Student: The target is a nucleotidyltransferase domain-containing protein from Methanoculleus: MDLLAAGVPLPEWARGIGIYGSYAEGANTAGSDLDLRVLVDEYTPDLEVHAARVGRRAGAVVGTEANLLILTPERLSDLKETDQPFYISLVRSSLTLGGAPIDNA

The starting minibinder is: SPEAAEYYRLQKKRFNALYNYIIKKKKNRNGDDDDDAEIARLKNILQQPYILMAFLTDDDDDVAELARLIREVRQ

The predicted pose of the binder on its target:
């Protein structure tokens, strides 16, 4: 069910929003953390406030701890070169909830 | 924005309908393995839109309502 990915009116600061890891793969258990990611054009300190709020709210909705990864195109490129195992895992397990995906060809 | 608020409201209606469908399926379960697998699949899919709505809302009352609904589905 991909009803959320197309046409989602995201807030101005977010290019794409998604999940990865066990929740994205449907392998989550009661103890699983919720792994969130947000794609932005460039990092700003204000983003930490937005990310913390979104993380708390998503965690409260799901009833677990949430971790939010802020991604820029620059950070994605950097991860691909410097931590390829994590980059591959991130992209492979990723599910876009709205906006741009992180593995766009 | 007005477009985002309208989108959120429409998605909330659709998600609540899915929630009610899942609850009805749980109450009417007849032990059929296909029904159990369908319920599990629907539970997993339901989490995704609720997570997205947590991104879209600025209202903590909405967060509490979404959390209540997802706990109900899990029981």
């Amino acid at each position: 069910m991909d009803l959320l990915a197309a046409g989602v009116p995201l807030p101005e600061w977010a290019r794409g929003i998604g999940i990865y890891g066990s929740y994205a793969e449907g392998a989550n258990t009661a103890g699983s953390d919720l792994d969130l990611r947000v794609l932005v054009d460039e990092y700003t300190p204000d983003l930490e406030v937005h990310a913390a709020r979104v993380g708390r709210r998503a965690g409260a909705v799901v009833g677990t701890e949430a971790n939010l990864l802020i991604l820029t195109p620059e950070r994605l490129s950097d991860l691909k070169e410097t931590d390829q195992p994590f980059y591959i895992s991130l992209v492979r397990s990723s599910l876009t909830l709205g906006g741009a995906p992180i593995d766009n060809a | 924005s007005p477009e985002a608020a309208e989108y959120y409201r429409l998605q909330k209606k659709r998600f609540n309908a899915l929630y009610n469908y899942i609850i009805k399926k749980k109450k009417n379960r007849n032990g059929d393995d296909d029904d159990d697998a369908e319920i599990a699949r629907l539970k997993n899919i339901l989490q995704q839109p609720y997570i997205l709505m947590a991104f879209l809302t600025d209202d903590d009352d909405d967060v509490a309502e979404l959390a209540r609904l997802i706990r109900e589905v899990r029981q």

Tutor: Every structure and every effect on binding here is computed, a judgment from a modelled interface rather than a measurement.

Student: For binding, is the binder's Leu10Lys a predicted upgrade or downgrade?

Tutor: An upgrade, and it becomes the running best. Neither side chain at this first-helix position steadily contacts the target, so any benefit is probably indirect. Elsewhere, binder Arg14 gains a hydrogen bond to target Leu3's backbone, and binder Phe55 and Leu56 reach target Leu10 and Val8, respectively.

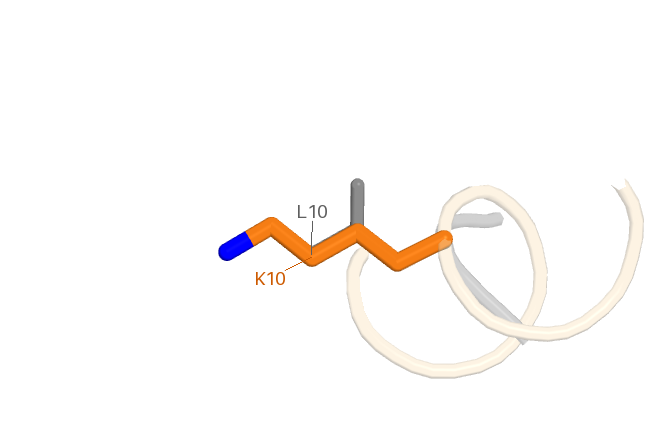
Leu10Lys, with the old side chain gray and the new one orange; target residues, blue in close-ups, are too distant to appear. The close-ups each come from a single predicted structure, whose polar contacts are dashed; the text follows the consensus of the predictions, so the two can differ.

Student: Is Tyr7Asn predicted to harm binding?

Tutor: Yes, severely. In the first helix, Tyr7 lies against the target's Val8 and Pro9 and hydrogen-bonds to its Leu4 backbone. With asparagine, no reliable bound arrangement emerges. A small polar group probably cannot cover that nonpolar loop.

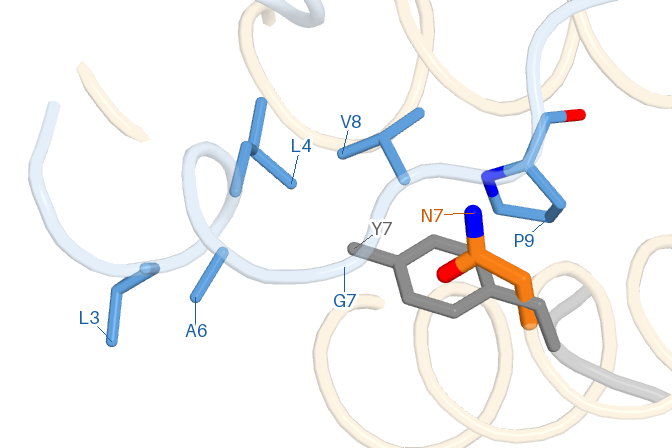
Tyr7Asn laid onto the earlier design's pose, near target Leu4, Val8 and Pro9.

Student: With Glu3Asn/Leu52Trp/Arg74Phe, would predicted binding get stronger?

Tutor: No, much weaker, with no dependable placement. Glu3 grazed target Pro9, Arg74 bonded to target Val62's backbone, and second-helix Leu52 nestled against target Leu4, Val8 and Leu97. Tryptophan may crowd that patch, but these mutations are not separated.

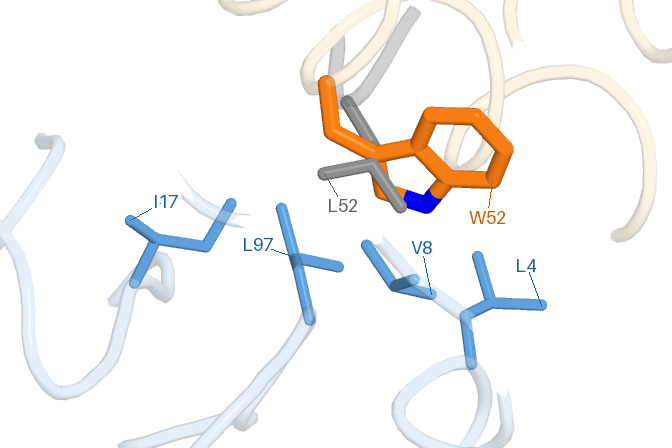
Leu52Trp beside target Leu4, Val8, Ile17 and Leu97.

Student: Is Thr57Glu a predicted upgrade or downgrade?

Tutor: A large downgrade, leaving the binding mode uncertain. Thr57, in the loop after the second helix, makes a backbone hydrogen bond to target Arg57. An acid near arginine sounds attractive, but glutamate may disturb the loop's shape.

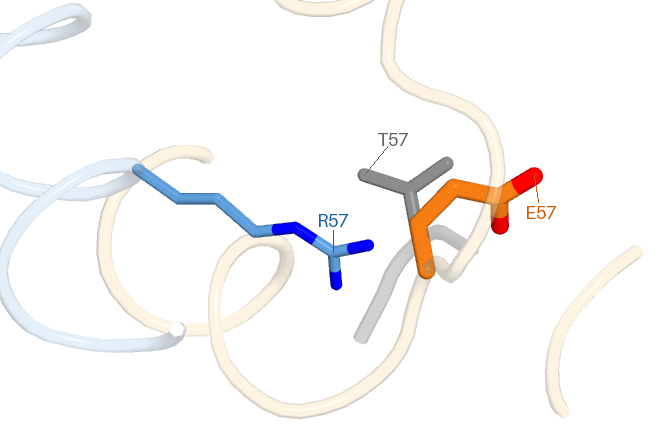
Thr57Glu beside target Arg57.

Student: Is Tyr7Pro expected to be harmful?

Tutor: Yes. Proline still touches target Pro9 but loses target Val8 and the hydrogen bond to target Leu4. As with asparagine, the missing aromatic ring may matter, and proline can also strain a helix.

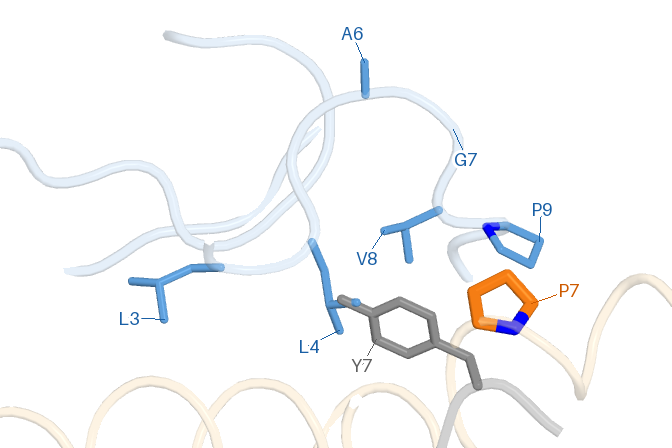
Tyr7Pro near target Leu4, Val8 and Pro9.

Student: Would Gln47Leu/Arg74Gln strengthen modelled binding?

Tutor: Yes, and both carry forward. In the second helix, Leu47 keeps glutamine's contact with target Tyr23, plausibly suiting the ring better. In the third, Gln74 only brushes target Val62, losing arginine's hydrogen bond. Binder Arg14's bond also goes. Neither mutation can be credited alone.

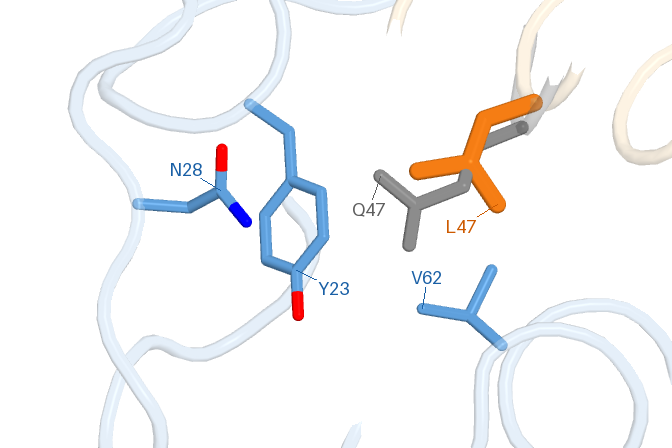
Gln47Leu near target Tyr23, Asn28 and Val62.

Student: Is Asp36Val an upgrade or a downgrade in the predictions?

Tutor: A downgrade. Neither residue at this second-helix position has a steady partner on the target, so the contacts don't explain it.

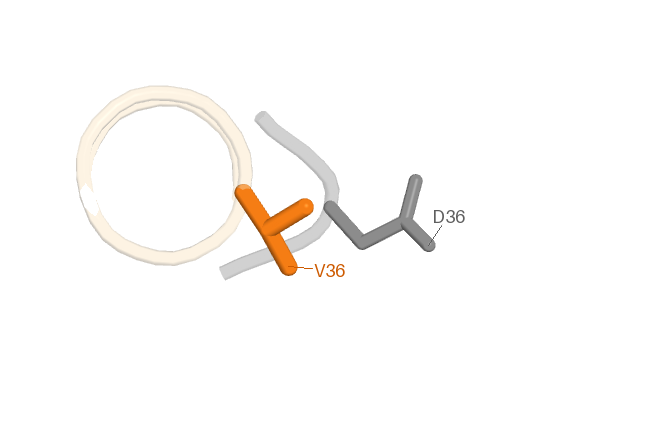
Asp36Val, with no target residue close enough to draw.

Student: Is Glu3Ala likely to hurt binding?

Tutor: No, it is predicted to be neutral, and the running best keeps Glu3. Both side chains merely skim target Pro9, suggesting this first-helix position contributes little.

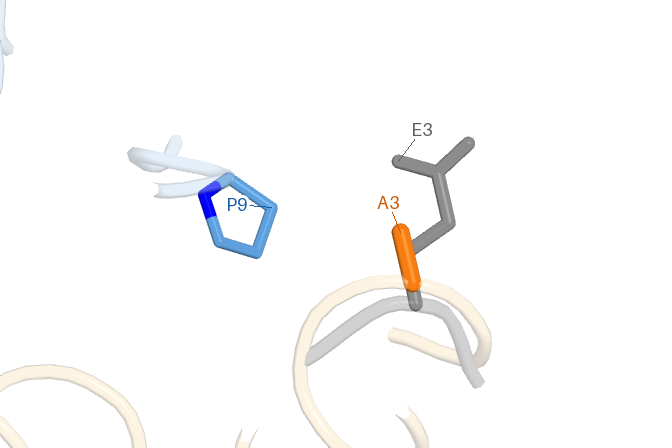
Glu3Ala beside target Pro9.

Student: If the binder carried Gln48Lys/Leu66Tyr/Ile70Met, would predicted binding strengthen?

Tutor: Yes, and this is the new running best. Second-helix Lys48 keeps the contacts with target Leu95 and Leu97, presumably through its hydrocarbon stem. In the third helix, Tyr66 gives up leucine's contact with target Val61, while Met70 settles against that valine, which isoleucine hardly reached. Binder Asn44 gains a hydrogen bond to target Asn28, and binder Leu47 reaches target Leu34, though binder Ile51 loses contacts. The gain belongs to the set.

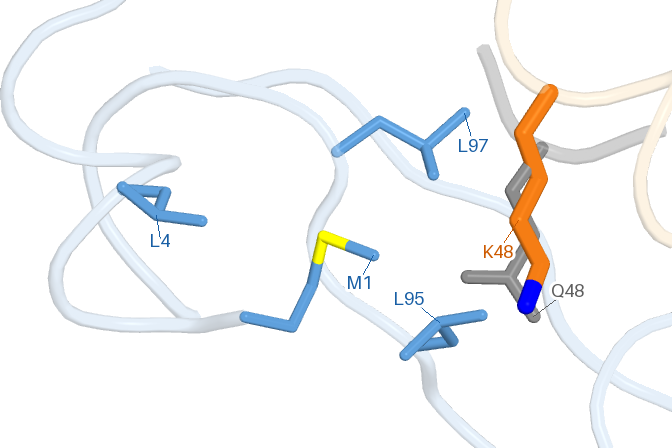
Gln48Lys near target Met1, Leu4, Leu95 and Leu97.

Student: Is Tyr7Glu/Leu52Ile a modelled upgrade or downgrade?

Tutor: A downgrade. Ile52 preserves the contact with target Leu97, but Glu7 keeps only target Pro9, dropping Val8, and binder Ala4 loses that proline too. Removing tyrosine is the likelier cause, given the earlier steps, though it isn't isolated here.

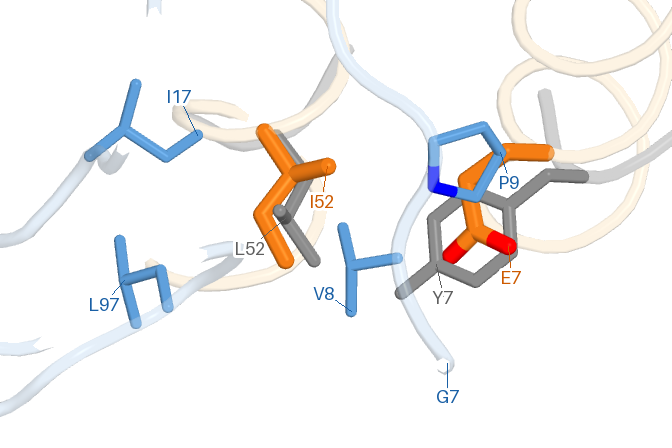
Tyr7Glu/Leu52Ile near target Val8, Pro9, Ile17 and Leu97.

Student: Is Ala4Asn/Lys48Trp/Asp58Trp predicted to be harmful?

Tutor: Yes, very, and no trustworthy complex emerges. Ala4 touched target Pro9, Lys48 lay against target Leu95 and Leu97, and the loop's Asp58 formed a salt bridge with target Arg53. Added polarity, added bulk or the lost charge pair could each be responsible.

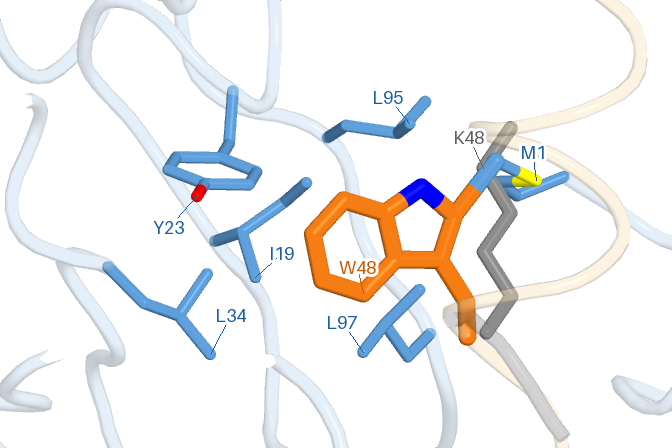
Lys48Trp near target Tyr23, Leu34, Leu95 and Leu97.

Student: Would Tyr7Ile/Phe55Tyr/Thr57Glu make predicted binding stronger?

Tutor: No, far weaker, with no convincing fit. Second-helix Phe55 sat among target Trp13, Ile17, Leu36, Val38 and Val54, a greasy pocket that may reject a hydroxyl. But Tyr7's ring is gone too, and Thr57Glu was very damaging alone, so Phe55Tyr cannot be judged.

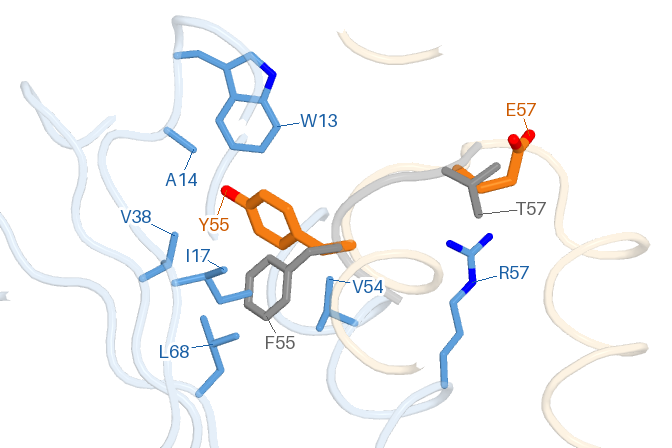
Phe55Tyr/Thr57Glu near target Trp13, Ile17, Val38, Val54 and Arg57.

Student: Is Val63Tyr expected to be an upgrade or a downgrade?

Tutor: A downgrade. Both residues touch target Arg57 from the third helix. However, binder Tyr50 shifts from that arginine toward target Ala58, and the contacts of binder Asn44 with target Asn28 and binder Leu47 with target Leu34 disappear. The larger ring may nudge the binder out of position.

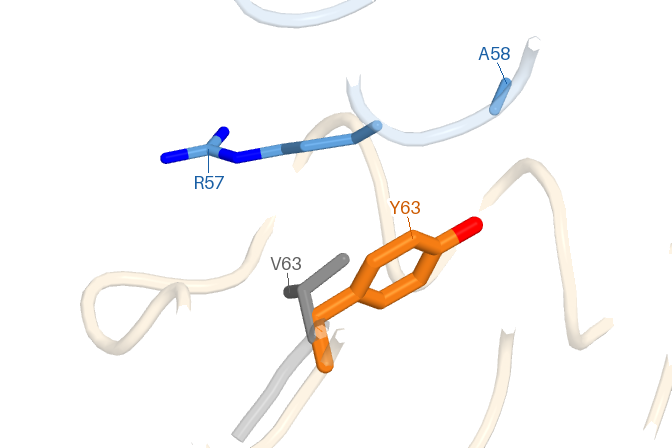
Val63Tyr beside target Arg57 and Ala58.

Student: Is Tyr50Phe/Asp60Glu/Arg71Lys likely to harm modelled binding?

Tutor: Yes, greatly, conservative as it looks. Second-helix Phe50 retains nonpolar contacts but loses tyrosine's hydrogen bond to target Arg57's backbone. In the third helix, Lys71 loses arginine's bond to target Ala60's backbone, while Glu60 keeps the salt bridge to target Arg57. Binder Asp58's bridge to target Arg53 and binder Gln74's bond to target Val61 also vanish. These polar losses may add up.

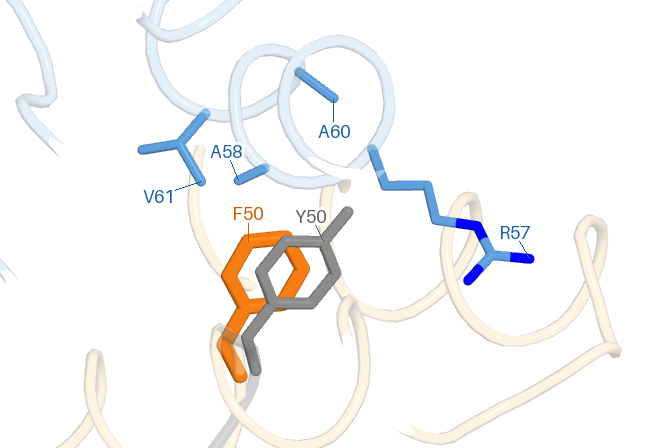
Tyr50Phe near target Arg57, Ala58, Ala60 and Val61.

Student: Would Leu47Phe/Asp60Glu/Gln74Met strengthen predicted binding?

Tutor: No, it would weaken sharply. Phe47 still meets target Tyr23 and Leu34, and Glu60 still pairs with target Arg57, but Met74 loses glutamine's hydrogen bond to target Val61's backbone. Binder Asn44's hydrogen bond and Asp58's salt bridge go too. Both Asp60Glu variants lose that bridge, hinting that the longer acid unsettles the loop, though it never appears alone.

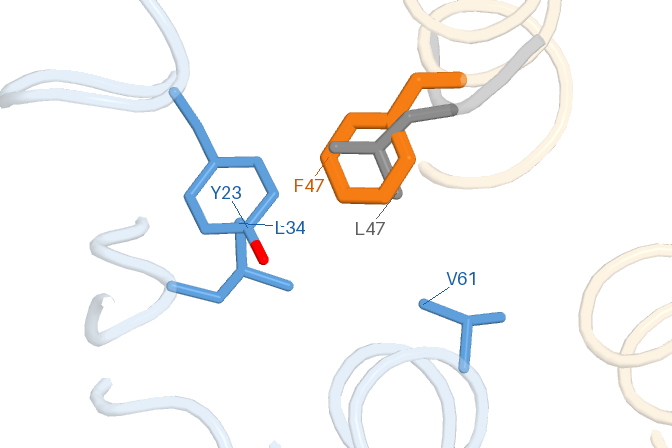
Leu47Phe near target Tyr23, Leu34 and Val61.

Student: Is Ala4Ile a predicted upgrade or downgrade?

Tutor: An upgrade, and it is kept. From the first helix, alanine reached only target Pro9, whereas isoleucine spans target Pro9, Leu10 and Pro11. The larger nonpolar side chain probably buries more of that loop.

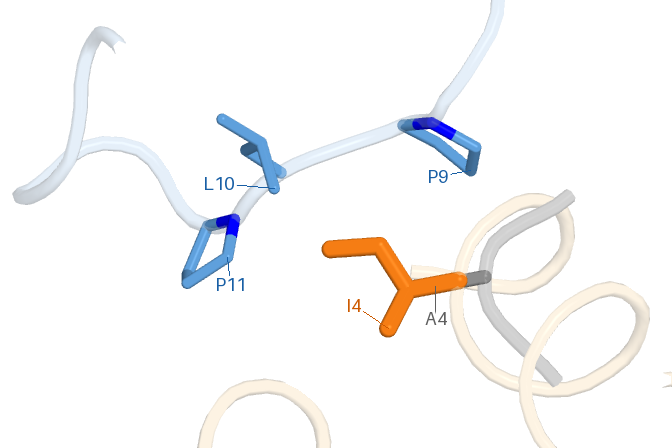
Ala4Ile against target Pro9, Leu10 and Pro11.

Student: Which design is best overall?

Tutor: The one carrying Ala4Ile/Leu10Lys/Gln47Leu/Gln48Lys/Leu66Tyr/Ile70Met/Arg74Gln, with a confidently modelled interface and far better predicted binding than the start.

Its sequence is: SPEIAEYYRKQKKRFNALYNYIIKKKKNRNGDDDDDAEIARLKNILLKPYILMAFLTDDDDDVAEYARLMREVQQ

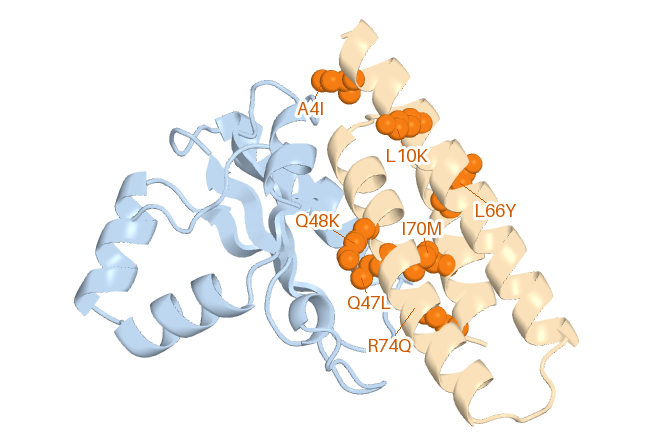
The final complex, with the target pale blue, the binder pale orange and side chains that differ from the start as orange spheres.

Student: What does this target want from a binder?

Tutor: The predictions favor broad nonpolar coverage. Binder Ile4 and aromatic Tyr7 cover the target loop from Val8 to Pro11. Binder Leu47, Ile51, Leu52 and the stem of Lys48 meet target Tyr23, Leu34, Leu36, Leu95 and Leu97. Binder Phe55 fills the pocket by target Trp13, and binder Met70 covers target Val61.

They also favor polar anchors: binder Asp58 and Asp60 pairing with target Arg53 and Arg57, binder Asn44 bonding to target Asn28, and binder Tyr50, Arg71 and Gln74 bonding to the target's backbone.

On the binder, they argue against replacing Tyr7, and against Thr57Glu, Val63Tyr and Asp36Val. Tryptophan at 48, 52 or 58, glutamate at 60 and removal of the backbone-bonding groups are suspect too, though seen only in combinations.